# Substitutions in a nanobody against a bacterial Hpt domain-containing protein

Target, an Hpt domain-containing protein from bacteria: MDELHWNREFALDQSGNDEEMLKELLELFHSSSGSDLERIKAAVAASDPEGLMQAAHSMKGAAASLGIEGVRSLAEELEKTGRQGGIAATADVARLDALLALAVSLDLR

Starting nanobody (VHH), numbered sequentially along the chain: QVKLEESGGGLVQAGGSLRLSCAASGSTFLIYQMGWFRQAPGKEREFVADIEVYEGDTYYADSVKGRFTIYRDNYKNTVYLQMNSLKPEDTAVYYCNAELLFGLGQYWGQGTQVTVSS

The predicted pose of the binder on its target:
Amino acid sequence: MDELHWNREFALDQSGNDEEMLKELLELFHSSSGSDLERIKAAVAASDPEGLMQAAHSMKGAAASLGIEGVRSLAEELEKTGRQGGIAATADVARLDALLALAVSLDLR
Amino acid sequence: QVKLEESGGGLVQAGGSLRLSCAASGSTFLIYQMGWFRQAPGKEREFVADIEVYEGDTYYADSVKGRFTIYRDNYKNTVYLQMNSLKPEDTAVYYCNAELLFGLGQYWGQGTQVTVSS
Repeated sequence: MDELHWNREFALDQSGNDEEMLKELLELFHSSSGSDLERIKAAVAASDPEGLMQAAHSMKGAAASLGIEGVRSLAEELEKTGRQGGIAATADVARLDALLALAVSLDLR
Repeated sequence: QVKLEESGGGLVQAGGSLRLSCAASGSTFLIYQMGWFRQAPGKEREFVADIEVYEGDTYYADSVKGRFTIYRDNYKNTVYLQMNSLKPEDTAVYYCNAELLFGLGQYWGQGTQVTVSS
């Protein structure tokens, strides 16, 4: 089951129809989303809704730019939760972690 | 590299209006958010408004809500700030800002002076 719902055609168009550029952008996504995930975990541990909102916002933008809909939609949920003063449930953070692990292989496709 | 060019600043009487423009050029596909900050003499630079490139959501400082409107044109590379009901305390240099995806940083324009006389 493909929970990433990756729109490769959109991502390739964003990279100027350049397969090597798409690969480089996916590597940037993996690196930056890993950093954002650590920021999300830290915000949850510190009960910091603003930090949650900011890190999720950054991840949402990166996923949107490359058509990685599964990550984009979950990041949007976490961003909204933080904006409303809440903290993400442990299960949602674990889901995000799992989705990002699946995304590591996108540059092989 | 991204370059930002602001325009539209000037002198206006209190109660008047101005529209600022910011045109982005260069690697604009990396931009995920554009906005405006301002800095009055002797004060820290402060947030005014921004707009998300992909989702289109807008955010405003409380001091400008209801008076200022941020929007983008259909080409996505130019952002505007419509400033209505201007007050002397809006006097500042206004800076365009673009934030890049993937933690690649942000870019600033040179600034445009807005002066509101009483």

All structures and outcomes here were predicted by computation, and none was checked by experiment.

## 1. Y59->L and L101->F

In the starting design, the first current lead, Y59 in CDR2 hydrogen-bonded to and lay against target R83, while L101 in CDR3 rested on target G61 and S65. The short version for this pair: likely far worse binding. The mutant could not be placed reliably on the target. Losing the hydrogen bond or crowding the helix surface with a ring may have been responsible.

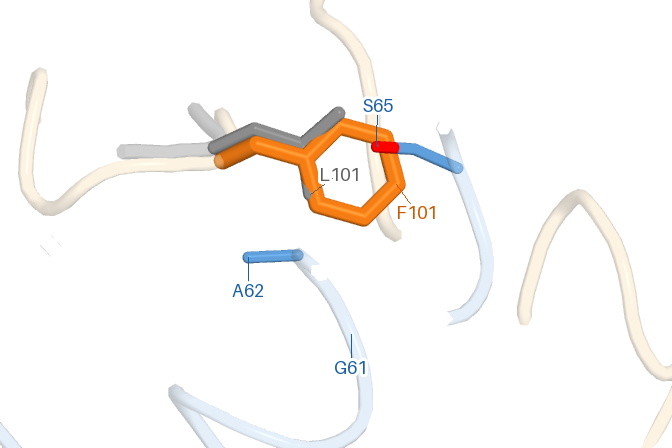
L101->F by target G61, A62 and S65, with the old side chain gray, the new one orange and target residues blue. Dashes in these pictures mark polar contacts in a single prediction; the discussion ignores those that don't recur across predictions.

## 2. F29->W and L101->F

Binder F29 in CDR1 touched target L25, and L101 lay against target G61 and S65. This mutant was thought to leave the binder much less able to bind. Its position on the target was uncertain. Both failures shared L101->F, which made the ring a suspect without clearing W29.

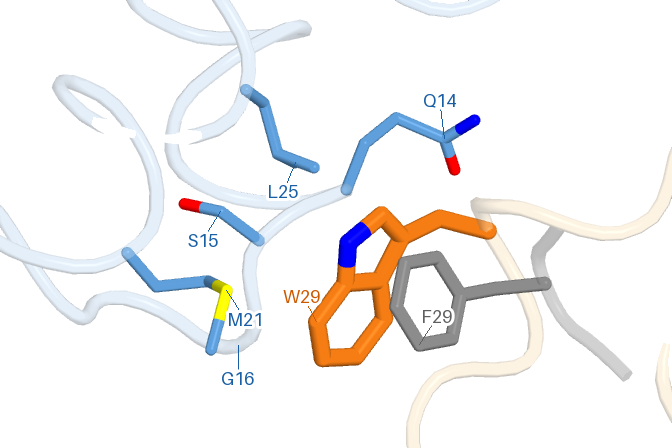
F29->W by target Q14, S15, G16, M21 and L25.

## 3. Y32->N

Binder Y32 in CDR1 leaned against target H57. Carrying Y32->N, the binder was expected to attach more firmly, and this mutant became the current lead. N32 only grazed target H57 and G61, so the gain may have come from relieving crowding at the helix.

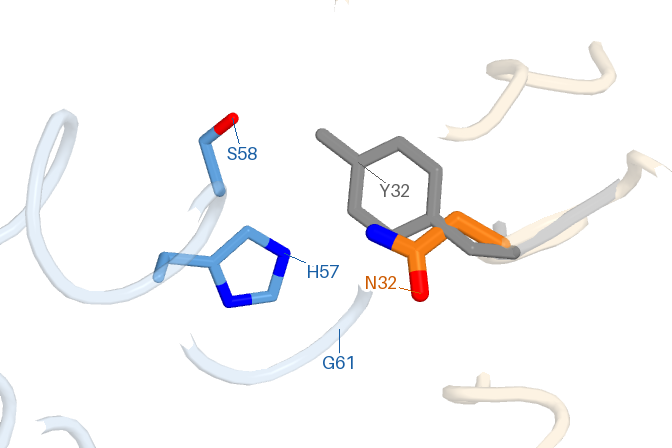
Y32->N by target H57, S58 and G61.

## 4. E55->Q

Binder E55 in CDR2 touched target K60 and formed a salt bridge with R72, but sat near the like-charged E76. E55->Q: essentially no predicted change in binding, so the current lead stayed. Q55 lay against target K60 and R72, and binder Y54 gained contact with target F10. Removing the charge probably gave up attraction and repulsion in similar measure.

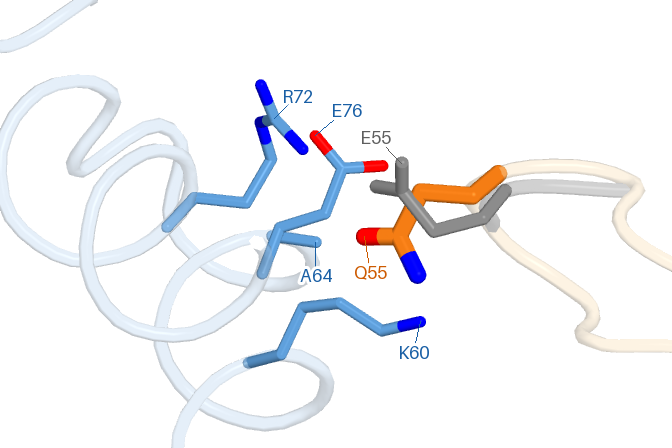
E55->Q by target K60, A64, R72 and E76.

## 5. T28->I and Q106->D

Neither binder T28 in CDR1 nor Q106 in CDR3 touched the target consistently. In this mutant, predicted recognition of the target was better, and it became the current lead. The new side chains also made no lasting contact, but binder E99 gained a hydrogen bond to target H57. An indirect shift in the loops was plausible, though neither substitution could be credited alone.

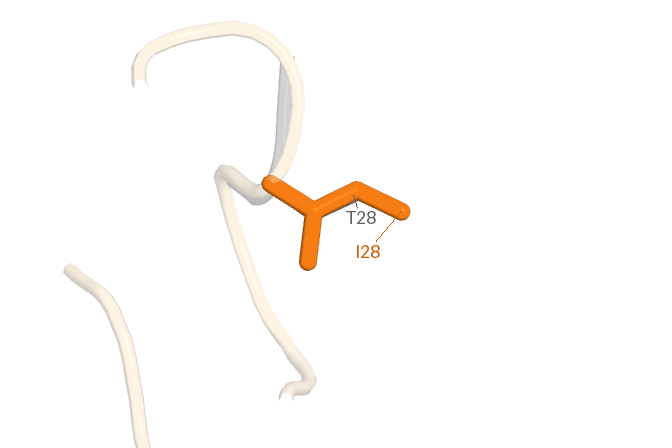
T28->I, with no target residue close enough to be drawn.

## 6. L101->S and F102->V

Binder L101 covered target G61 and S65, while its CDR3 neighbor F102 nestled among target L28, F29, S32, A62 and L66. Together, these substitutions were predicted to strongly disfavor binding. No dependable binding geometry emerged. Shrinking both side chains probably removed much of the nonpolar surface that CDR3 buried.

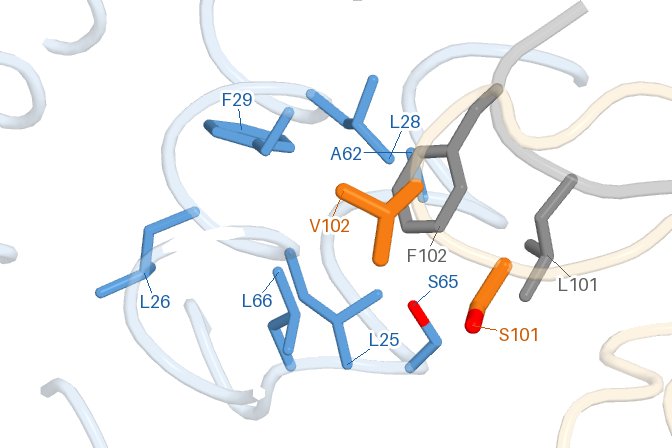
F102->V and L101->S by target L25, L26, L28, F29, A62, S65 and L66.

## 7. E99->L and L101->N

Binder E99 in CDR3 hydrogen-bonded to target H57, and L101 sat over target G61 and S65. The short version: likely worse binding, and the current lead stayed. L99 lost the H57 bond, while N101 touched target G61 and A62 and hydrogen-bonded to the A62 backbone. Binder Y54 settled against target F10 and Q14, but Y59 left target R83. The new contacts apparently did not repay the losses.

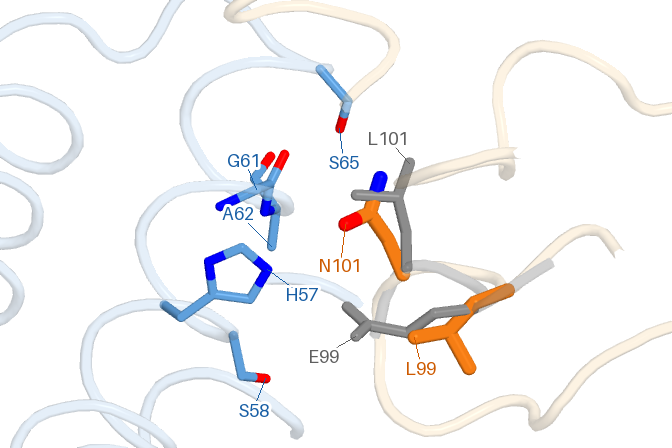
L101->N and E99->L by target H57, S58, G61, A62 and S65.

## 8. E55->D and E99->D

Binder E55 touched target K60 and paired with R72, while E99 bonded to target H57. Shortening both was thought to leave the binder less able to bind. D55 switched its salt bridge to target K60 and remained near E76, and D99 made no lasting contact. With charges preserved, lost reach was the likely cause.

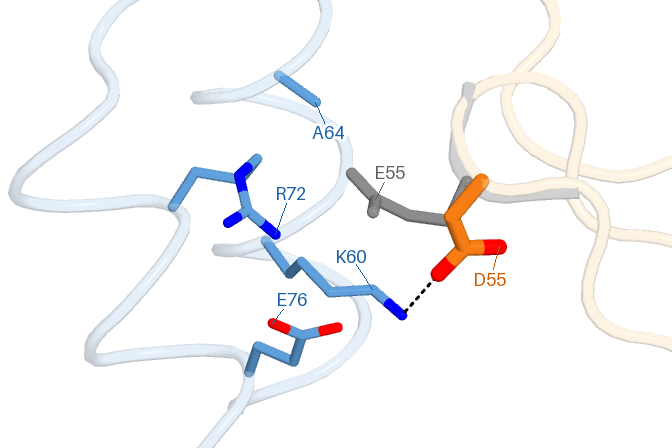
E55->D by target K60, A64, R72 and E76.

## 9. E52->L and F102->Y

Binder E52 in CDR2 lay against target H57 and formed a salt bridge with K60, near the acidic E79. Binder F102 occupied the largely hydrophobic patch around target F29. Carrying both substitutions, the binder was expected to attach far less firmly. L52 only brushed target H57 and K60, whereas Y102 kept most ring contacts and hydrogen-bonded to target S65. The lost salt bridge, a hydroxyl in nonpolar surroundings, or both could have explained the drop.

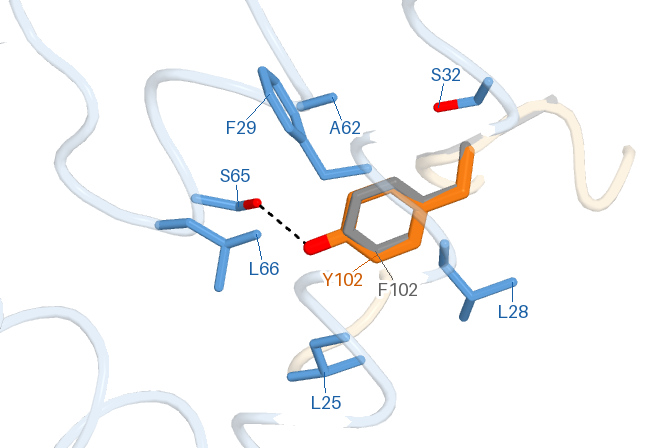
F102->Y by target L25, L28, F29, S32, A62, S65 and L66.

## 10. N32->T and F102->M

In the current lead, binder N32 hydrogen-bonded to target H57, and F102 filled the hydrophobic patch. N32->T with F102->M: a much worse binder, by prediction. The complex could not be modelled with confidence. Flexible methionine may have been a poor stand-in for a flat ring, and threonine may have missed H57.

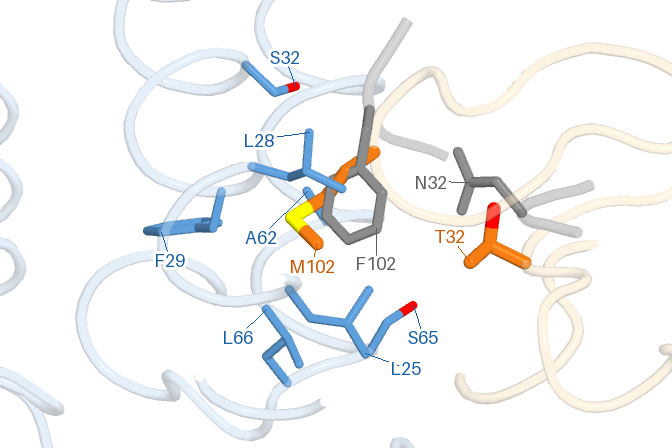
F102->M and N32->T by target L25, L28, F29, S32, A62, S65 and L66.

## 11. E55->V and E99->D

Binder E55 reached target K60 and R72, and E99 reached target H57. In this mutant, predicted recognition was poorer. V55 touched only K60, D99 lost H57, and binder Y59 came away from target R83. As in mutant 8, shorter side chains seemed to forfeit the more distant polar partners.

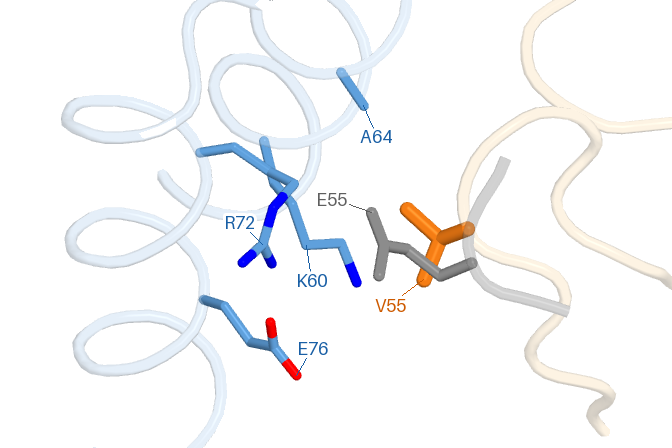
E55->V by target K60, A64, R72 and E76.

## 12. Y59->P and F102->I

Binder Y59 rested against target R83, and F102 sat in the hydrophobic patch. These substitutions were predicted to disfavor binding heavily. No trustworthy arrangement of the complex resulted. Proline could have distorted the end of CDR2, and branched isoleucine could have fitted the patch badly.

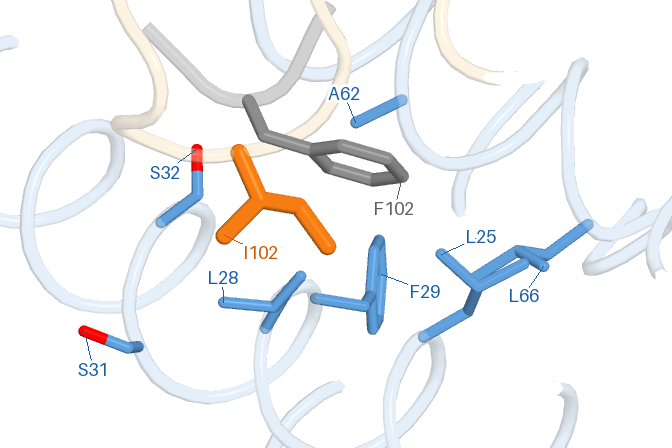
F102->I by target L25, L28, F29, S31, S32, A62 and L66.

## 13. Y54->K and Y59->F

Binder Y54 in CDR2 hydrogen-bonded to target Q14 and covered A64 and S65, while Y59 touched target R83. The short version: likely worse binding. F59 retained R83, but K54 kept only S65. Binder E52 also lost its close fit with target H57, as did E55 with target K60. The losses pointed toward position 54, although neither substitution was isolated.

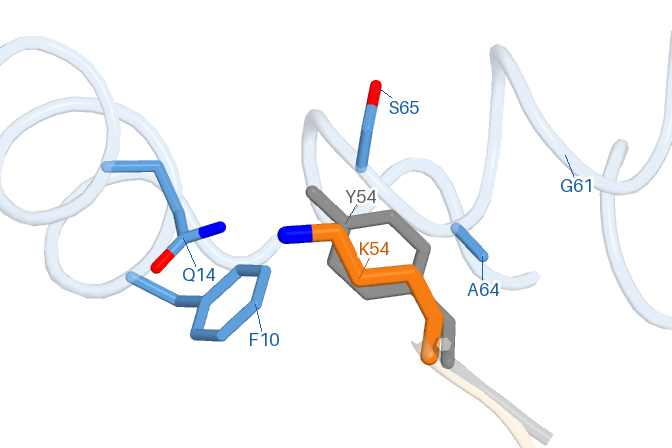
Y54->K by target F10, Q14, G61, A64 and S65.

## 14. F102->I

Binder F102 contacted target L28, F29, S32, A62 and L66. F102->I alone was thought to leave the binder far less able to bind. The mutant had no reliable placement. This substitution was therefore enough to account for mutant 12, and it suggested that the patch required the ring's size and shape as well as hydrophobicity.

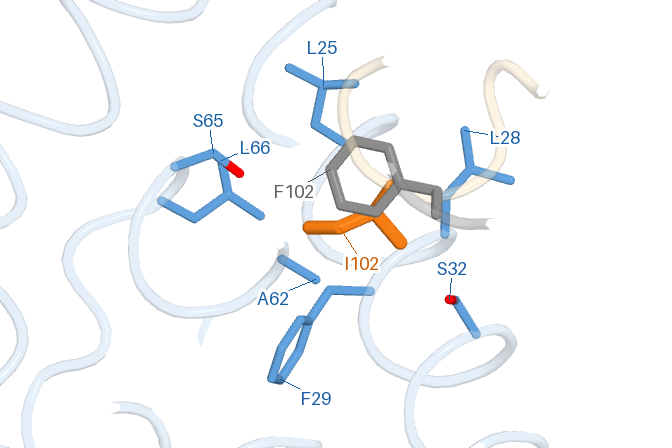
F102->I by target L25, L28, F29, S32, A62, S65 and L66.

## 15. Y54->Q and E55->P

Binder Y54 engaged target Q14, A64 and S65, and E55 engaged target K60 and R72. Carrying this pair, the binder was expected to attach less firmly. Q54 merely skimmed target F10 and A64, and P55 had no persistent contact. Losing both sets of interactions, perhaps with a proline-bent loop, probably loosened CDR2.

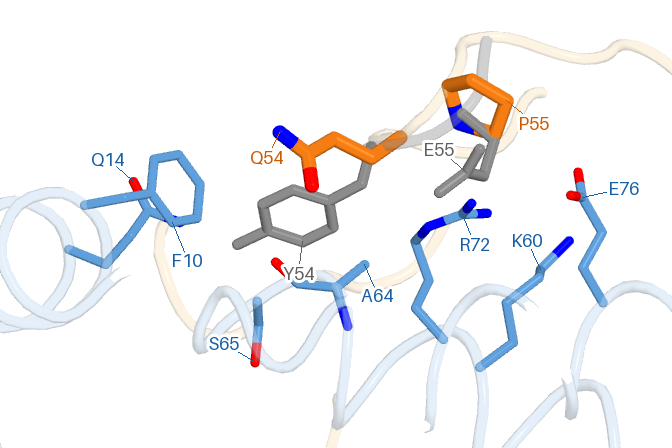
Y54->Q and E55->P by target F10, Q14, K60, A64, S65, R72 and E76.

## 16. Y59->F and F102->N

Binder Y59 lay along target R83, and F102 occupied the hydrophobic patch. Y59->F with F102->N: a much worse predicted binder. Its orientation on the target remained unresolved. Since F59 had kept its contact in mutant 13, the small polar N102 was the likelier cause.

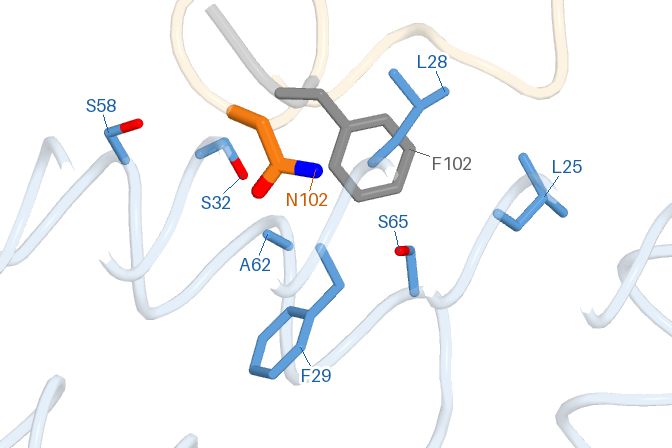
F102->N, laid onto the earlier design's pose, by target L25, L28, F29, S32, S58, A62 and S65.

## 17. Q33->D and M34->I

In CDR1, binder Q33 only brushed target H57, and M34 made no lasting contact. In this mutant, predicted recognition was better, and it became the current lead. D33 hydrogen-bonded to target H57 as binder E99 gave up its own bond there, and I34 stayed off the target. Aspartate may have been the better-placed partner for the histidine, though I34 could have helped by supporting the loop.

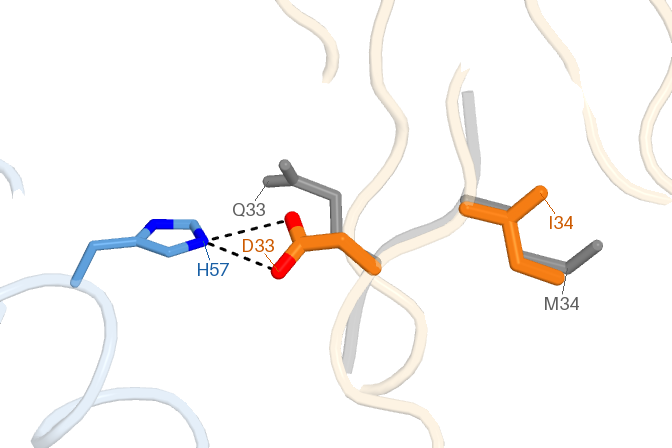
Q33->D and M34->I, with target H57.

## 18. Y54->W and F102->L

Binder Y54 bonded to target Q14 and covered A64 and S65, while F102 touched target L28, F29, A62 and L66. The pair was predicted to strongly disfavor binding. No credible docked structure emerged. Leucine probably could not reproduce the ring's fit, and tryptophan may have added crowding.

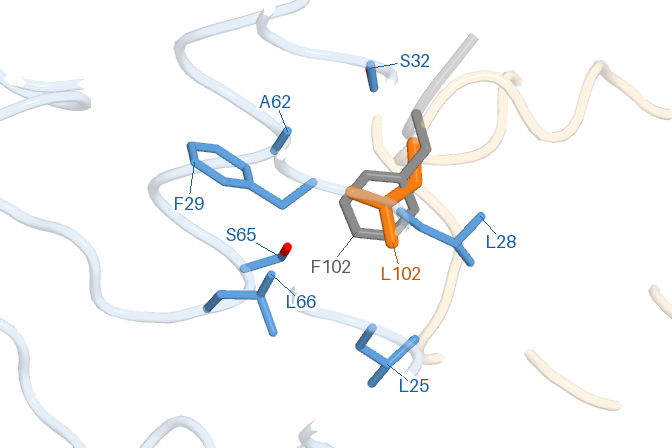
F102->L by target L25, L28, F29, S32, A62, S65 and L66.

## 19. N32->Y and E55->I

Binder N32 now lightly touched target H57 and G61, while E55 touched target K60 and paired with R72. The short version: likely far worse binding, so the current lead stayed. Y32 pressed against target H57 and G61 and hydrogen-bonded to their backbone. I55 touched target K60 and A64, and binder F102 regained target S32. These added contacts did not explain the drop, though restored bulk at 32 and the loss of a polar partner for R72 both fitted earlier results.

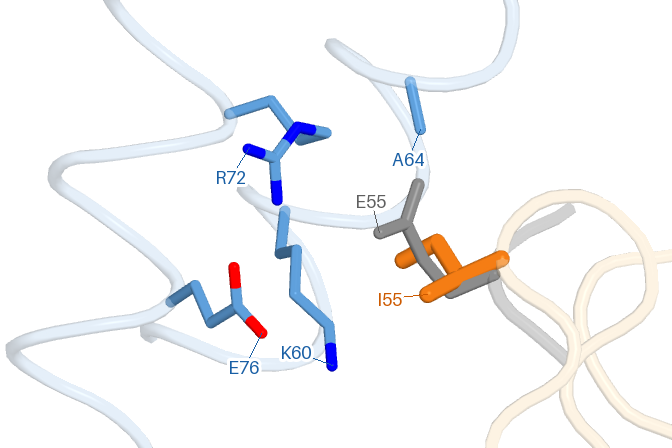
E55->I by target K60, A64, R72 and E76.

## The final design and the target's preferences

Mutant 17 was the best overall, carrying T28->I, Y32->N, Q33->D, M34->I and Q106->D. It had a confidently modelled interface and was predicted to bind far better than the starting design.

Final sequence: QVKLEESGGGLVQAGGSLRLSCAASGSIFLINDIGWFRQAPGKEREFVADIEVYEGDTYYADSVKGRFTIYRDNYKNTVYLQMNSLKPEDTAVYYCNAELLFGLGDYWGQGTQVTVSS

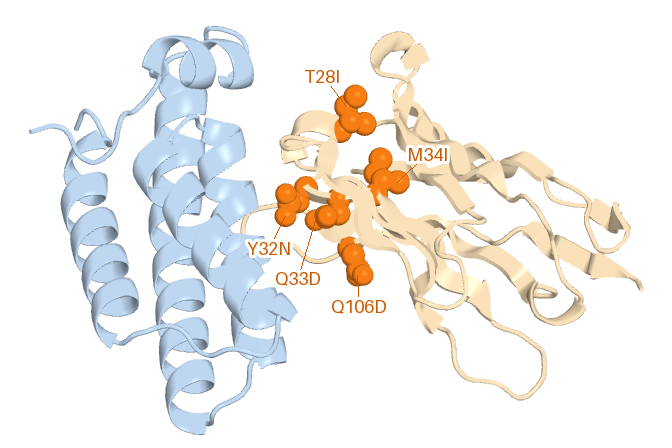
The whole final complex, with the target pale blue, the binder pale orange and side chains that differ from the start as orange spheres.

In CDR3, the predictions favored phenylalanine at binder position 102, against target L28, F29, A62 and L66. Every mutant that replaced it fared far worse, although only isoleucine was tried alone. Beside it, leucine at 101 appeared to suit the flat surface at target G61 and S65.

In CDR2, they favored keeping binder E52 for target K60, Y54 for target Q14, A64 and S65, and an aromatic ring at 59 for target R83, though this evidence came from paired substitutions. Position 55 seemed to need a long polar side chain, glutamate or glutamine, to reach target R72. Extra negative charge here looked risky, since binder E52, E55 and D57 already lay near target E79 or E76.

Around target H57, the predictions favored small polar residues: asparagine at binder position 32, and aspartate at 33 introduced together with I34. The I28 and D106 pair helped without touching the target. The changes to avoid, by these predictions, were replacing binder F102, adding bulk at 32 or 101, and shortening the side chains that reached the target's polar residues.